Minibinder changes on a gammaproteobacterial transcriptional regulator, worked through one at a time

The target is a transcriptional regulator from Gammaproteobacteria, and the binder is an 84-residue minibinder.

Target sequence: MKPSEFKAWRKLMKLTQKEAASALGLKSRIIQYYEKGERNGEKFTIPKAIELACYALTLGVDQYSGPDVDKKKLKKK

Starting binder sequence: MKDKDDIQEEFKGFVRVAQRFAEAIIGQLRASRSPRYRRQLKARLEALEEPLEEMLRQYGGQVDPEDVREVRALLARIRRARRS

Predicted starting complex, target first:
Amino acid sequence: MKPSEFKAWRKLMKLTQKEAASALGLKSRIIQYYEKGERNGEKFTIPKAIELACYALTLGVDQYSGPDVDKKKLKKK
Amino acid sequence: MKDKDDIQEEFKGFVRVAQRFAEAIIGQLRASRSPRYRRQLKARLEALEEPLEEMLRQYGGQVDPEDVREVRALLARIRRARRS
């Protein structure tokens, strides 16, 4: 995930950097580094886990407790 | 100052993210039968229209006509999906 793509995602979500940090469970400074692409002059990459978390937030998933297994089907068999 | 090639690349990048954003929502909308969740997904699709219309307004005259057509097609797809 590129810095420009993260910024585009945040704007499409209509989130401020502070709100995006809260939604992702991160500090606002980390969001600033993601969108800049660097920290103290060194490349700062967006982790795969954060990219996937952005996808989950797009779908309205802000907490996750594991897969939703169909227990009725499992119990019948 | 950004030149035309930089504006073109930024426009394409934003549209690509918006397409993936909309595709994810539309796919989930087709898969879900929950009225509450479907309402949430439709509201999120509606929220995409303003940023896309602003991109057309701000940059539409500065990018290739094909890229403008892609944004208009995406807007049409979003509007159709909201009615589903």
């Amino acid at each position: 995930m590129k810095p420009s793509e993260f910024k585009a995602w945040r704007k499409l979500m209509k989130l401020t950097q502070k709100e995006a940090a809260s939604a992702l469970g991160l500090k606002s400074r980390i969001i600033q580094y993601y969108e800049k692409g660097e920290r103290n002059g060194e490349k700062f990459t967006i982790p795969k886990a954060i990219e996937l978390a952005c996808y989950a937030l797009t779908l309205g998933v802000d907490q996750y407790s594991g897969p939703d297994v169909d227990k009725k089907k499992l119990k019948k068999k | 100052m950004k030149d035309k090639d930089d504006i073109q690349e930024e426009f394409k990048g934003f549209v690509r993210v918006a397409q993936r954003f909309a595709e994810a929502i539309i796919g989930q909308l087709r898969a879900s039968r929950s009225p509450r969740y479907r309402r949430q997904l439709k509201a999120r699709l509606e929220a995409l229209e303003e940023p896309l219309e602003e991109m057309l307004r701000q940059y539409g005259g500065q990018v290739d006509p094909e890229d403008v057509r892609e944004v208009r097609a995406l807007l049409a797809r979003i509007r159709r999906a909201r009615r589903s």

Nothing here was measured in a laboratory: the structures are computed models, and each effect is called from a structure prediction model's own rating of the interface.

Take first a double change in the binder's first helix, F21Y with I25F. With respect to the target, does this variant bind more tightly than the parent sequence, which for now is the starting design? No; predicted binding is much weaker, and the parent sequence stays as it is. In the parent, the binder's Phe21 packs against the target's Trp9, Leu12, Met13 and Thr58, while Ile25 packs on Thr58. With both changes made, the model no longer settles on a trustworthy placement, so the new contacts cannot be read. Tyr21 brings a polar hydroxyl to a largely greasy site, which may be part of the trouble, but the pair cannot be split into separate blames.

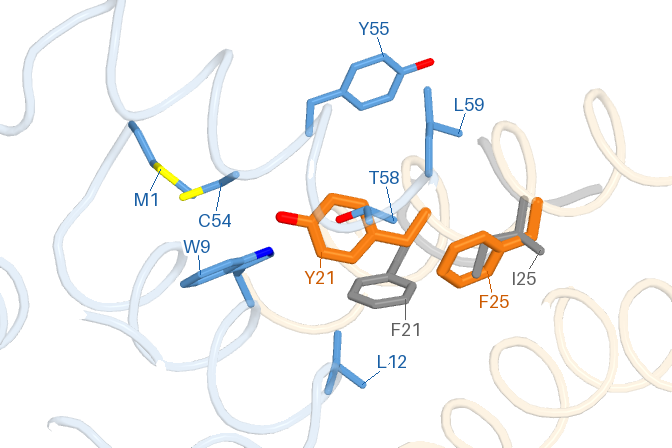
Close-up of F21Y and I25F, with the old side chains gray, the new ones orange and the target's residues blue, including Trp9, Leu12, Thr58 and Leu59. Here and below, any dashes link polar atoms that lie close in one sampled model; the discussion ignores those that don't recur across predictions.

The next trial puts a lysine at the same place, F21K, and changes nothing else. Would this be considered an affinity-maturing change? No, it is predicted to erode affinity, and by a large margin, so Phe21 is kept. The aromatic ring that sat among the target's Trp9, Leu12, Met13 and Thr58 gives way to a long chain ending in a positive charge, and again the model offers no reliable placement. The likely reason is that a charge is costly to bury against Trp9, Leu12 and Met13, which offer it no opposite charge. As a single change, this one can be read directly as a verdict on lysine at position 21.

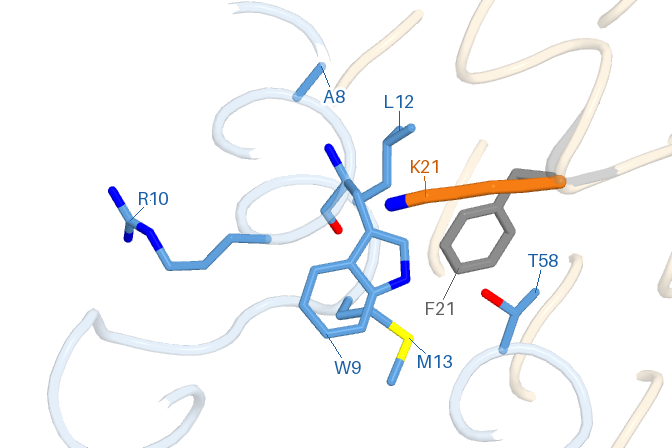
Close-up of F21K, the variant laid onto the earlier design's pose, with the target's Ala8, Trp9, Arg10, Leu12, Met13 and Thr58.

Two turns earlier on the same helix, Phe14 packs on the target's Ala8 and Leu12. The change is F14W, one aromatic side chain for a larger one. In which direction does it push binding? Downward, by the model's estimate, and plainly so; the parent sequence is retained. Trp14 still packs on Ala8 and Leu12 and even adds the target's Lys11, so the contacts alone do not explain the loss. A reasonable inference is that the bulkier double ring fits this spot less comfortably than phenylalanine does. A longer list of neighbors is not the same thing as a better fit.

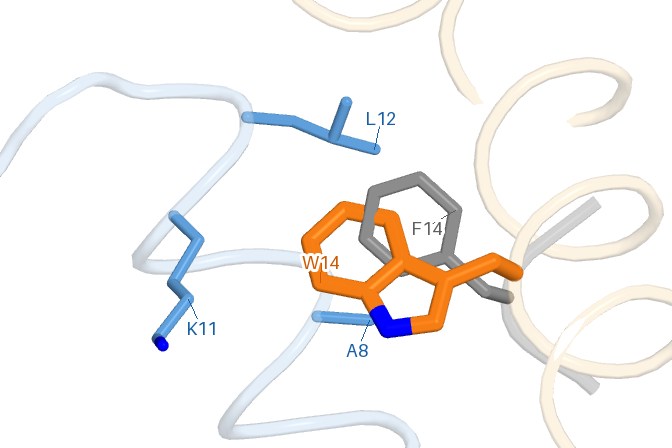
Close-up of F14W, with the target's Ala8, Lys11 and Leu12.

Now consider V17F together with F21Y, both on the face of helix 1 that meets the target. How does the pair affect this binder compared with the parent sequence? It probably underperforms the parent, and the predicted drop is large, so neither change is carried forward. Val17 packs on the target's Glu5, Ala8 and Leu12, and Phe21 on Trp9, Leu12, Met13 and Thr58. With Phe17 and Tyr21 in their places, the modelled complex loses its definition and no new contacts can be trusted. Phe17 is much larger than valine and may crowd the site, but Tyr21 changes at the same time, so the share of each remains unknown.

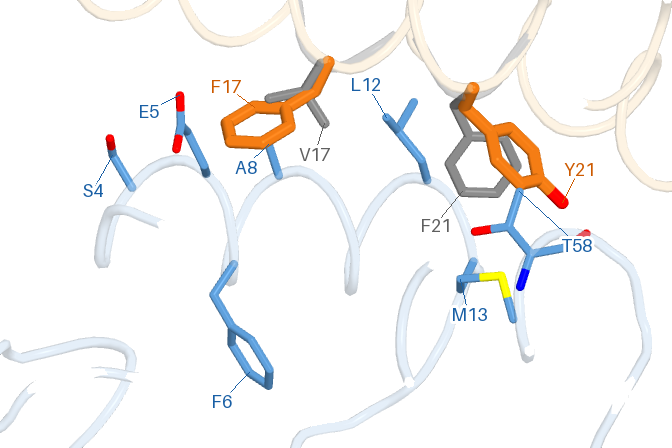
Close-up of V17F and F21Y, the variant laid onto the earlier design's pose, with the target's Ser4, Glu5, Phe6, Ala8, Leu12, Met13 and Thr58.

Arg16 lies on helix 1 but makes no steady contact with the target in the parent. Suppose it becomes glycine, R16G. Does this variant bind the target more tightly than the parent sequence? No; binding is predicted to be weaker, and Arg16 stays. The old contacts do not account for this, since there were none to lose, yet the model is no longer sure how the variant sits. One plausible reading is that glycine, the most flexible residue, loosens the helix that carries so much of the interface. A position can matter without touching the partner.

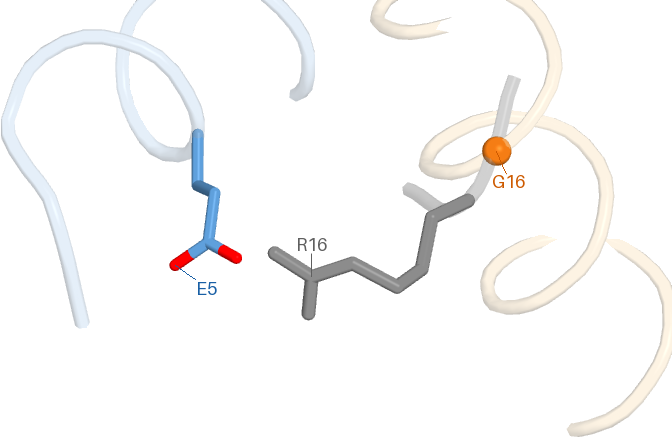
Close-up of R16G, with the target's Glu5.

Position 21 comes up again, this time as F21M alone. Would this be considered an affinity-maturing change? Yes, it is predicted to mature affinity, and by a large margin, so it is carried forward and the parent sequence now has Met21. The new side chain packs on the same four target residues as the phenylalanine did: Trp9, Leu12, Met13 and Thr58. Nearby, the binder's Val17 now also packs on Trp9. Methionine is as greasy as the site seems to require but flexible and unbranched, which may let it settle better than a rigid ring.

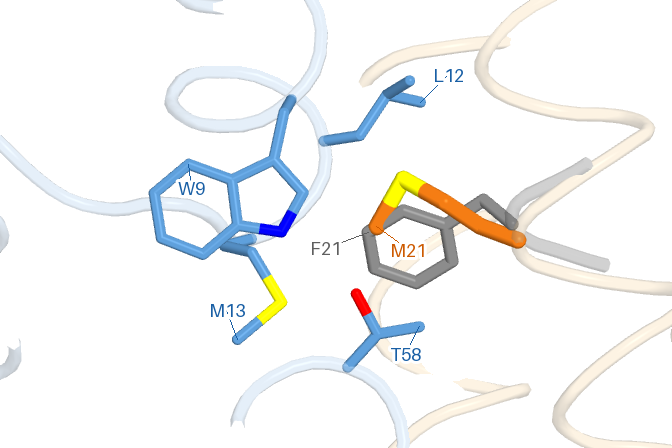
Close-up of F21M, with the target's Trp9, Leu12, Met13 and Thr58.

Near the far end of helix 1, Gln28 only grazes the target's Leu59. The change is Q28H. In which direction does it push binding? Nowhere, by prediction; it stays put, and the parent sequence keeps its glutamine. His28 does pack more firmly on Leu59, but the added contact earns no predicted gain. Both side chains are polar, and a polar group probably gains little from a greasy leucine.

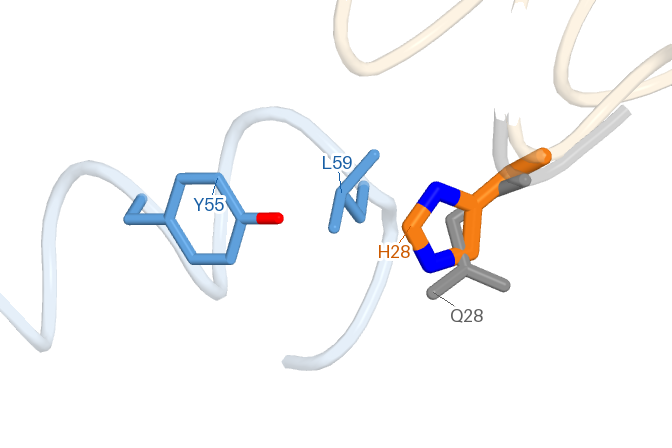
Close-up of Q28H, with the target's Tyr55 and Leu59.

The next variant enlarges two side chains at once: A24F on helix 1 and L41F on helix 2. How does it compare with the parent sequence? It probably underperforms, with a large predicted loss, and is set aside. Ala24 had lain lightly against the target's Tyr55 and Leu59, and Phe24 packs on both; Leu41 packed on Leu59, and Phe41 still does. Elsewhere, Ile25 reaches Leu59, and the side chains of Gln40 and Arg44 gain hydrogen bonds to the backbone of Leu59 and Thr58, while Tyr37 loses its hydrogen bond to the backbone of Leu59. That tally does not explain so large a fall. Two added rings may force the helices out of a good fit, though which of them matters more is not shown.

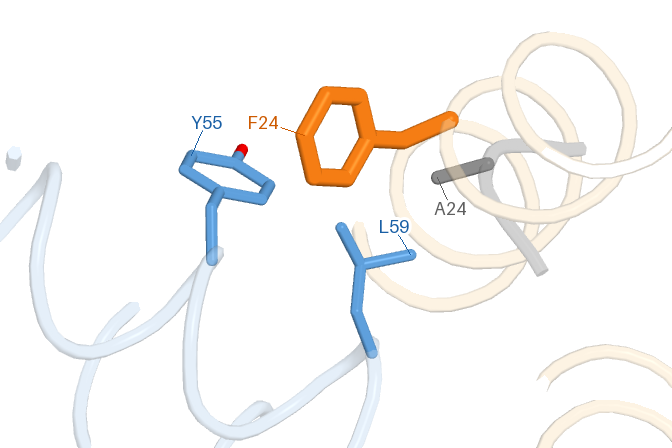
Close-up of A24F, with the target's Tyr55 and Leu59.

Consider another pair on helix 1, M21L with A24P. With respect to the target, does it bind more tightly than the parent sequence? No; predicted binding is much weaker, so Met21 and Ala24 remain. Met21 had packed on the target's Trp9, Leu12, Met13 and Thr58, and Ala24 had brushed Tyr55 and Leu59; the variant has no dependable pose from which to read replacements. Proline inside a helix usually disrupts it, which makes A24P a likely contributor. Because the two changes come together, leucine at 21 is not fairly tested here.

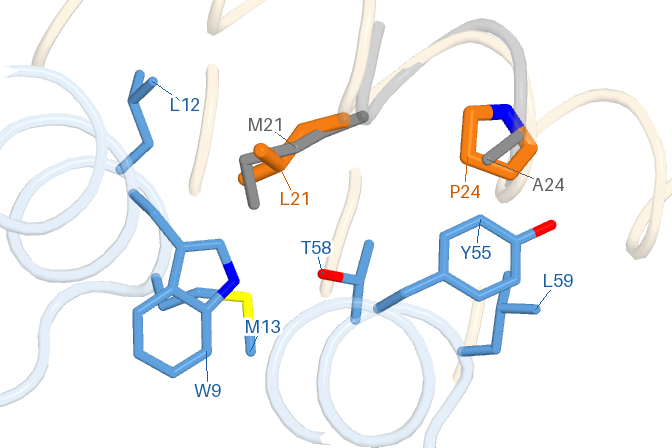
Close-up of M21L and A24P, with the target's Trp9, Leu12, Met13, Tyr55, Thr58 and Leu59.

Arg20, also on helix 1, sits at the edge of the interface, just reaching the target's Glu5. The change is R20H. Would it be considered affinity-maturing? No, affinity is predicted to stay flat, and arginine is kept. His20 has no steady contact with the target, while Ala24 now packs on Tyr55. The arginine's hold on Glu5 was faint to begin with, so there was probably little to lose.

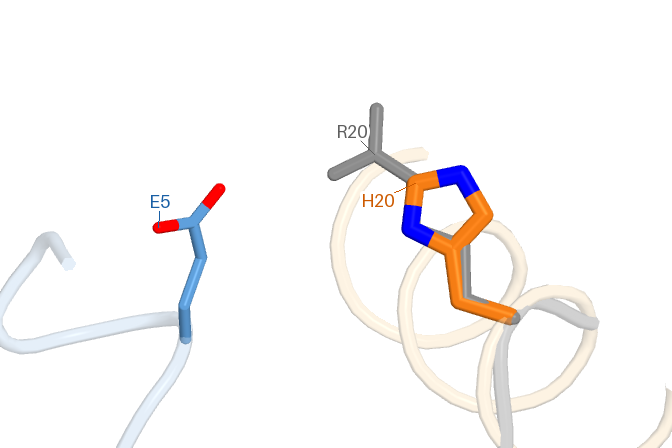
Close-up of R20H, with the target's Glu5.

On helix 2, Pro51 packs on the target's Lys11, Leu12 and Lys14. Replace it with a large aromatic residue, P51F. In which direction does this push binding? Downward, according to the model, by a plain amount, and Pro51 is retained. Phe51 keeps Lys11 and Leu12 but gives up Lys14, while Phe14 gains Lys11 and Ala24 gains Tyr55. The exchange of contacts is mixed and does not settle the matter; the ring's extra bulk is a possible cause.

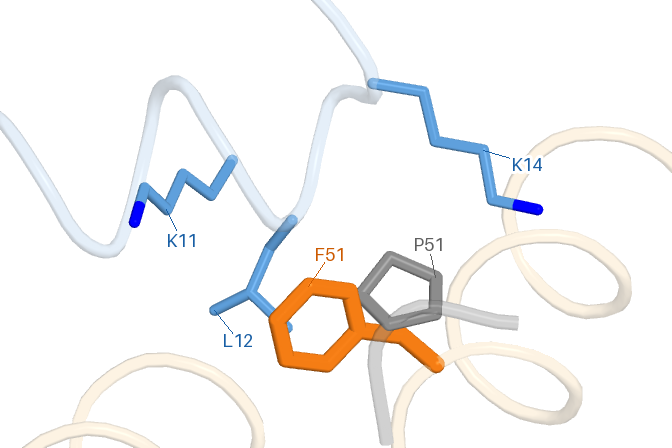
Close-up of P51F, with the target's Lys11, Leu12 and Lys14.

The following trial joins G13T on helix 1 to Y37W on helix 2. How does the pair affect the binder compared with the parent sequence? It probably outperforms the parent, by a plain margin, and both changes are carried forward. Gly13 had no steady contact, whereas Thr13 packs on the target's Ser4 and Glu5. Tyr37 had used its side chain to hydrogen-bond the backbone of Leu59; Trp37 gives that up and packs on Leu59 and Val61 instead. Around them, Ala24 packs on Tyr55, Ile25 on Leu59, and Gln40 hydrogen-bonds to the backbone of Leu59. A broad aromatic surface suits greasy neighbors such as Leu59 and Val61, but the gain belongs to the pair, and neither change can claim it alone.

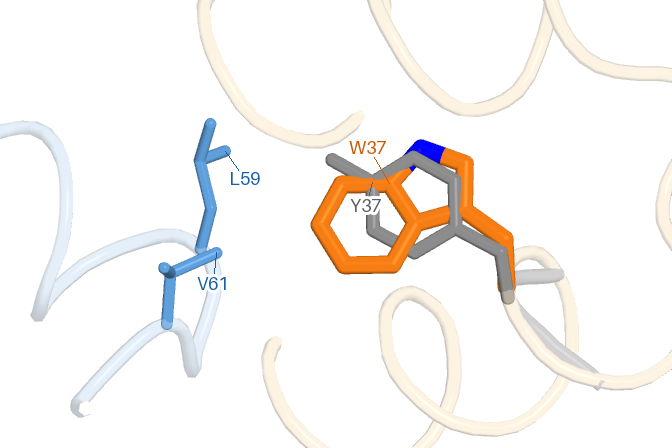
Close-up of Y37W, the old binder laid onto the new pose, with the target's Leu59 and Val61.

Position 51 returns with a small residue, P51A. Does this variant bind the target more tightly than the parent sequence, which now holds Thr13, Met21 and Trp37? No, predicted binding is essentially unchanged, and proline stays. Ala51 packs on the target's Leu12 and Lys14 just as Pro51 did. Phe14 gains Lys11 and Ile25 loses Leu59. A small, nonpolar side chain seems to be enough here.

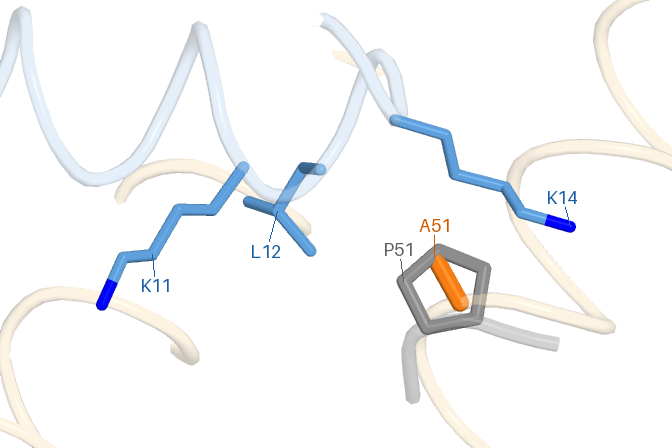
Close-up of P51A, with the target's Lys11, Leu12 and Lys14.

Helix 3 holds Glu66, which has no steady contact with the target. The change is E66G. Would it be considered affinity-maturing? No, affinity is expected to stay flat, and the glutamate is kept. Gly66 touches the target no more than Glu66 did, and a residue this remote probably has little direct say in binding.

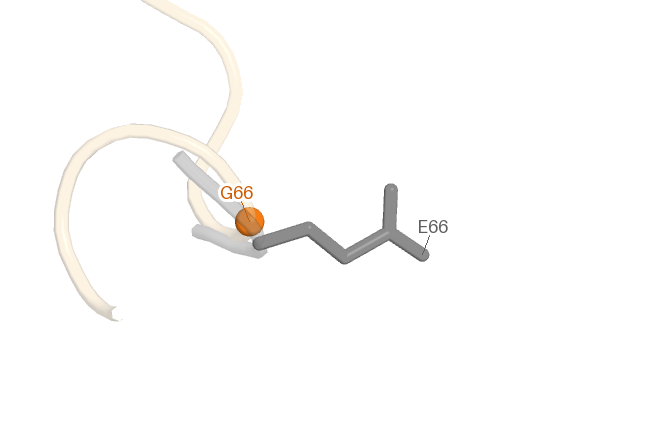
Close-up of E66G, with no target residue near enough to be drawn.

Back on helix 1, V17T is combined with A18M. In which direction does the pair push binding? Downward, and the predicted fall is large, so the parent sequence is unchanged. Val17 packs on the target's Glu5, Ala8, Trp9 and Leu12, and Ala18 on Leu12. After the changes the model cannot place the binder convincingly. Threonine is more polar than valine and methionine much larger than alanine; either could do harm at such a close-packed spot, and the pair does not say which does.

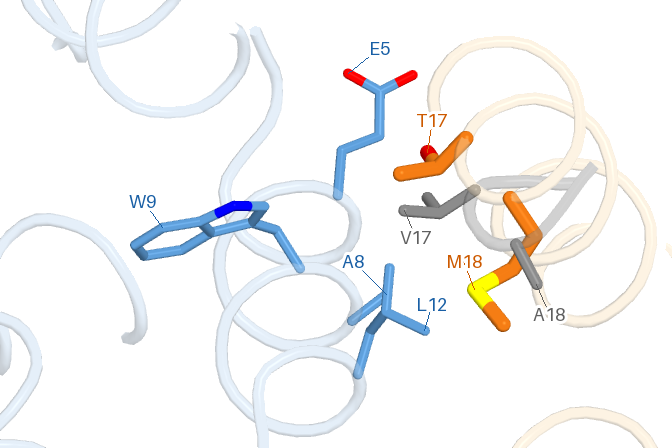
Close-up of V17T and A18M, with the target's Glu5, Ala8, Trp9 and Leu12.

One more pair sets G27A on helix 1 beside L48S on helix 2. How does it compare with the parent sequence? It probably underperforms, by a plain amount, and is not adopted. Position 27 has no steady target contact before or after. Leu48 packs on the target's Leu12, while Ser48 hardly reaches it. Pro51 gains Lys11, but Ala24 loses Tyr55, Ile25 loses Leu59, and Gln40 loses its hydrogen bond to the backbone of Leu59. Trading a greasy side chain for a short polar one fits the weaker result, though G27A may contribute.

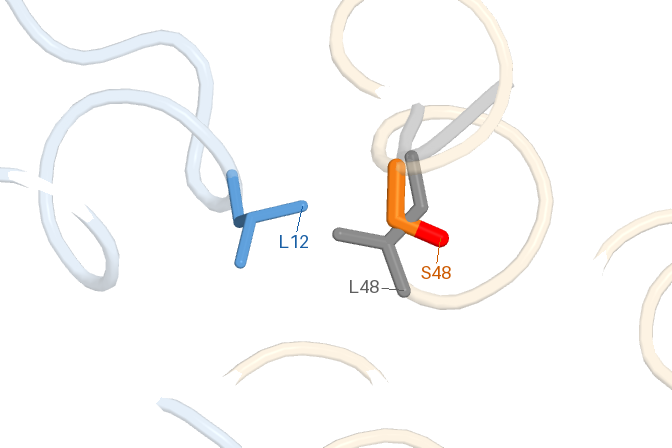
Close-up of L48S, with the target's Leu12.

The best design overall is therefore the parent sequence as it now stands, the starting binder with G13T, F21M and Y37W, and it is predicted to be far better than the start.

Best binder sequence: MKDKDDIQEEFKTFVRVAQRMAEAIIGQLRASRSPRWRRQLKARLEALEEPLEEMLRQYGGQVDPEDVREVRALLARIRRARRS

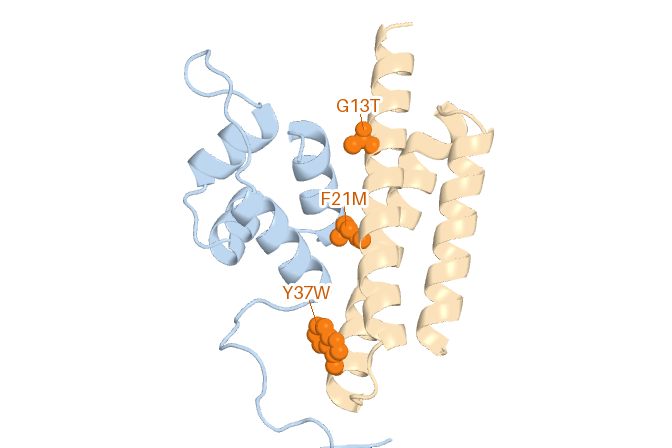
The whole final complex, target pale blue and binder pale orange, with the side chains that differ from the start shown as orange spheres.

What, then, does this target want from a binder? The predictions favor a greasy stripe along helix 1, set against the target's Ala8, Trp9, Leu12, Met13 and Thr58. At position 21, methionine is favored over phenylalanine, and lysine is to be avoided; tyrosine and leucine appeared only in pairs that failed, so they remain doubtful. Phenylalanine is favored over tryptophan at 14. Valine at 17 and alanine at 18 and 24 are the safe choices, since every pair that replaced them did much worse, though no single change proves the point.

On helix 2, the predictions favor a leucine at 48 facing Leu12, and a small nonpolar residue at 51, where proline and alanine serve equally and phenylalanine does not. Tryptophan at 37, packed on Leu59 and Val61, is favored together with threonine at 13. Around this core, the modelled complex pairs charges: the binder's Glu10 and Glu50 with the target's Lys11 and Lys14, and Arg16 and Arg20 with Glu5. Of these, only the arginines were tested: glycine at 16 is disfavored, while histidine at 20 is tolerated. Arg44 and Gln40 use their side chains to hydrogen-bond the target's backbone around Thr58 to Gly60, and are sensible to keep, though neither was varied. Arg33 lies near the target's Lys76, a like charge, so more positive charge there looks unwise. Above all, the predictions warn against burying charge in the greasy stripe, and against judging a bulkier side chain by its contacts alone.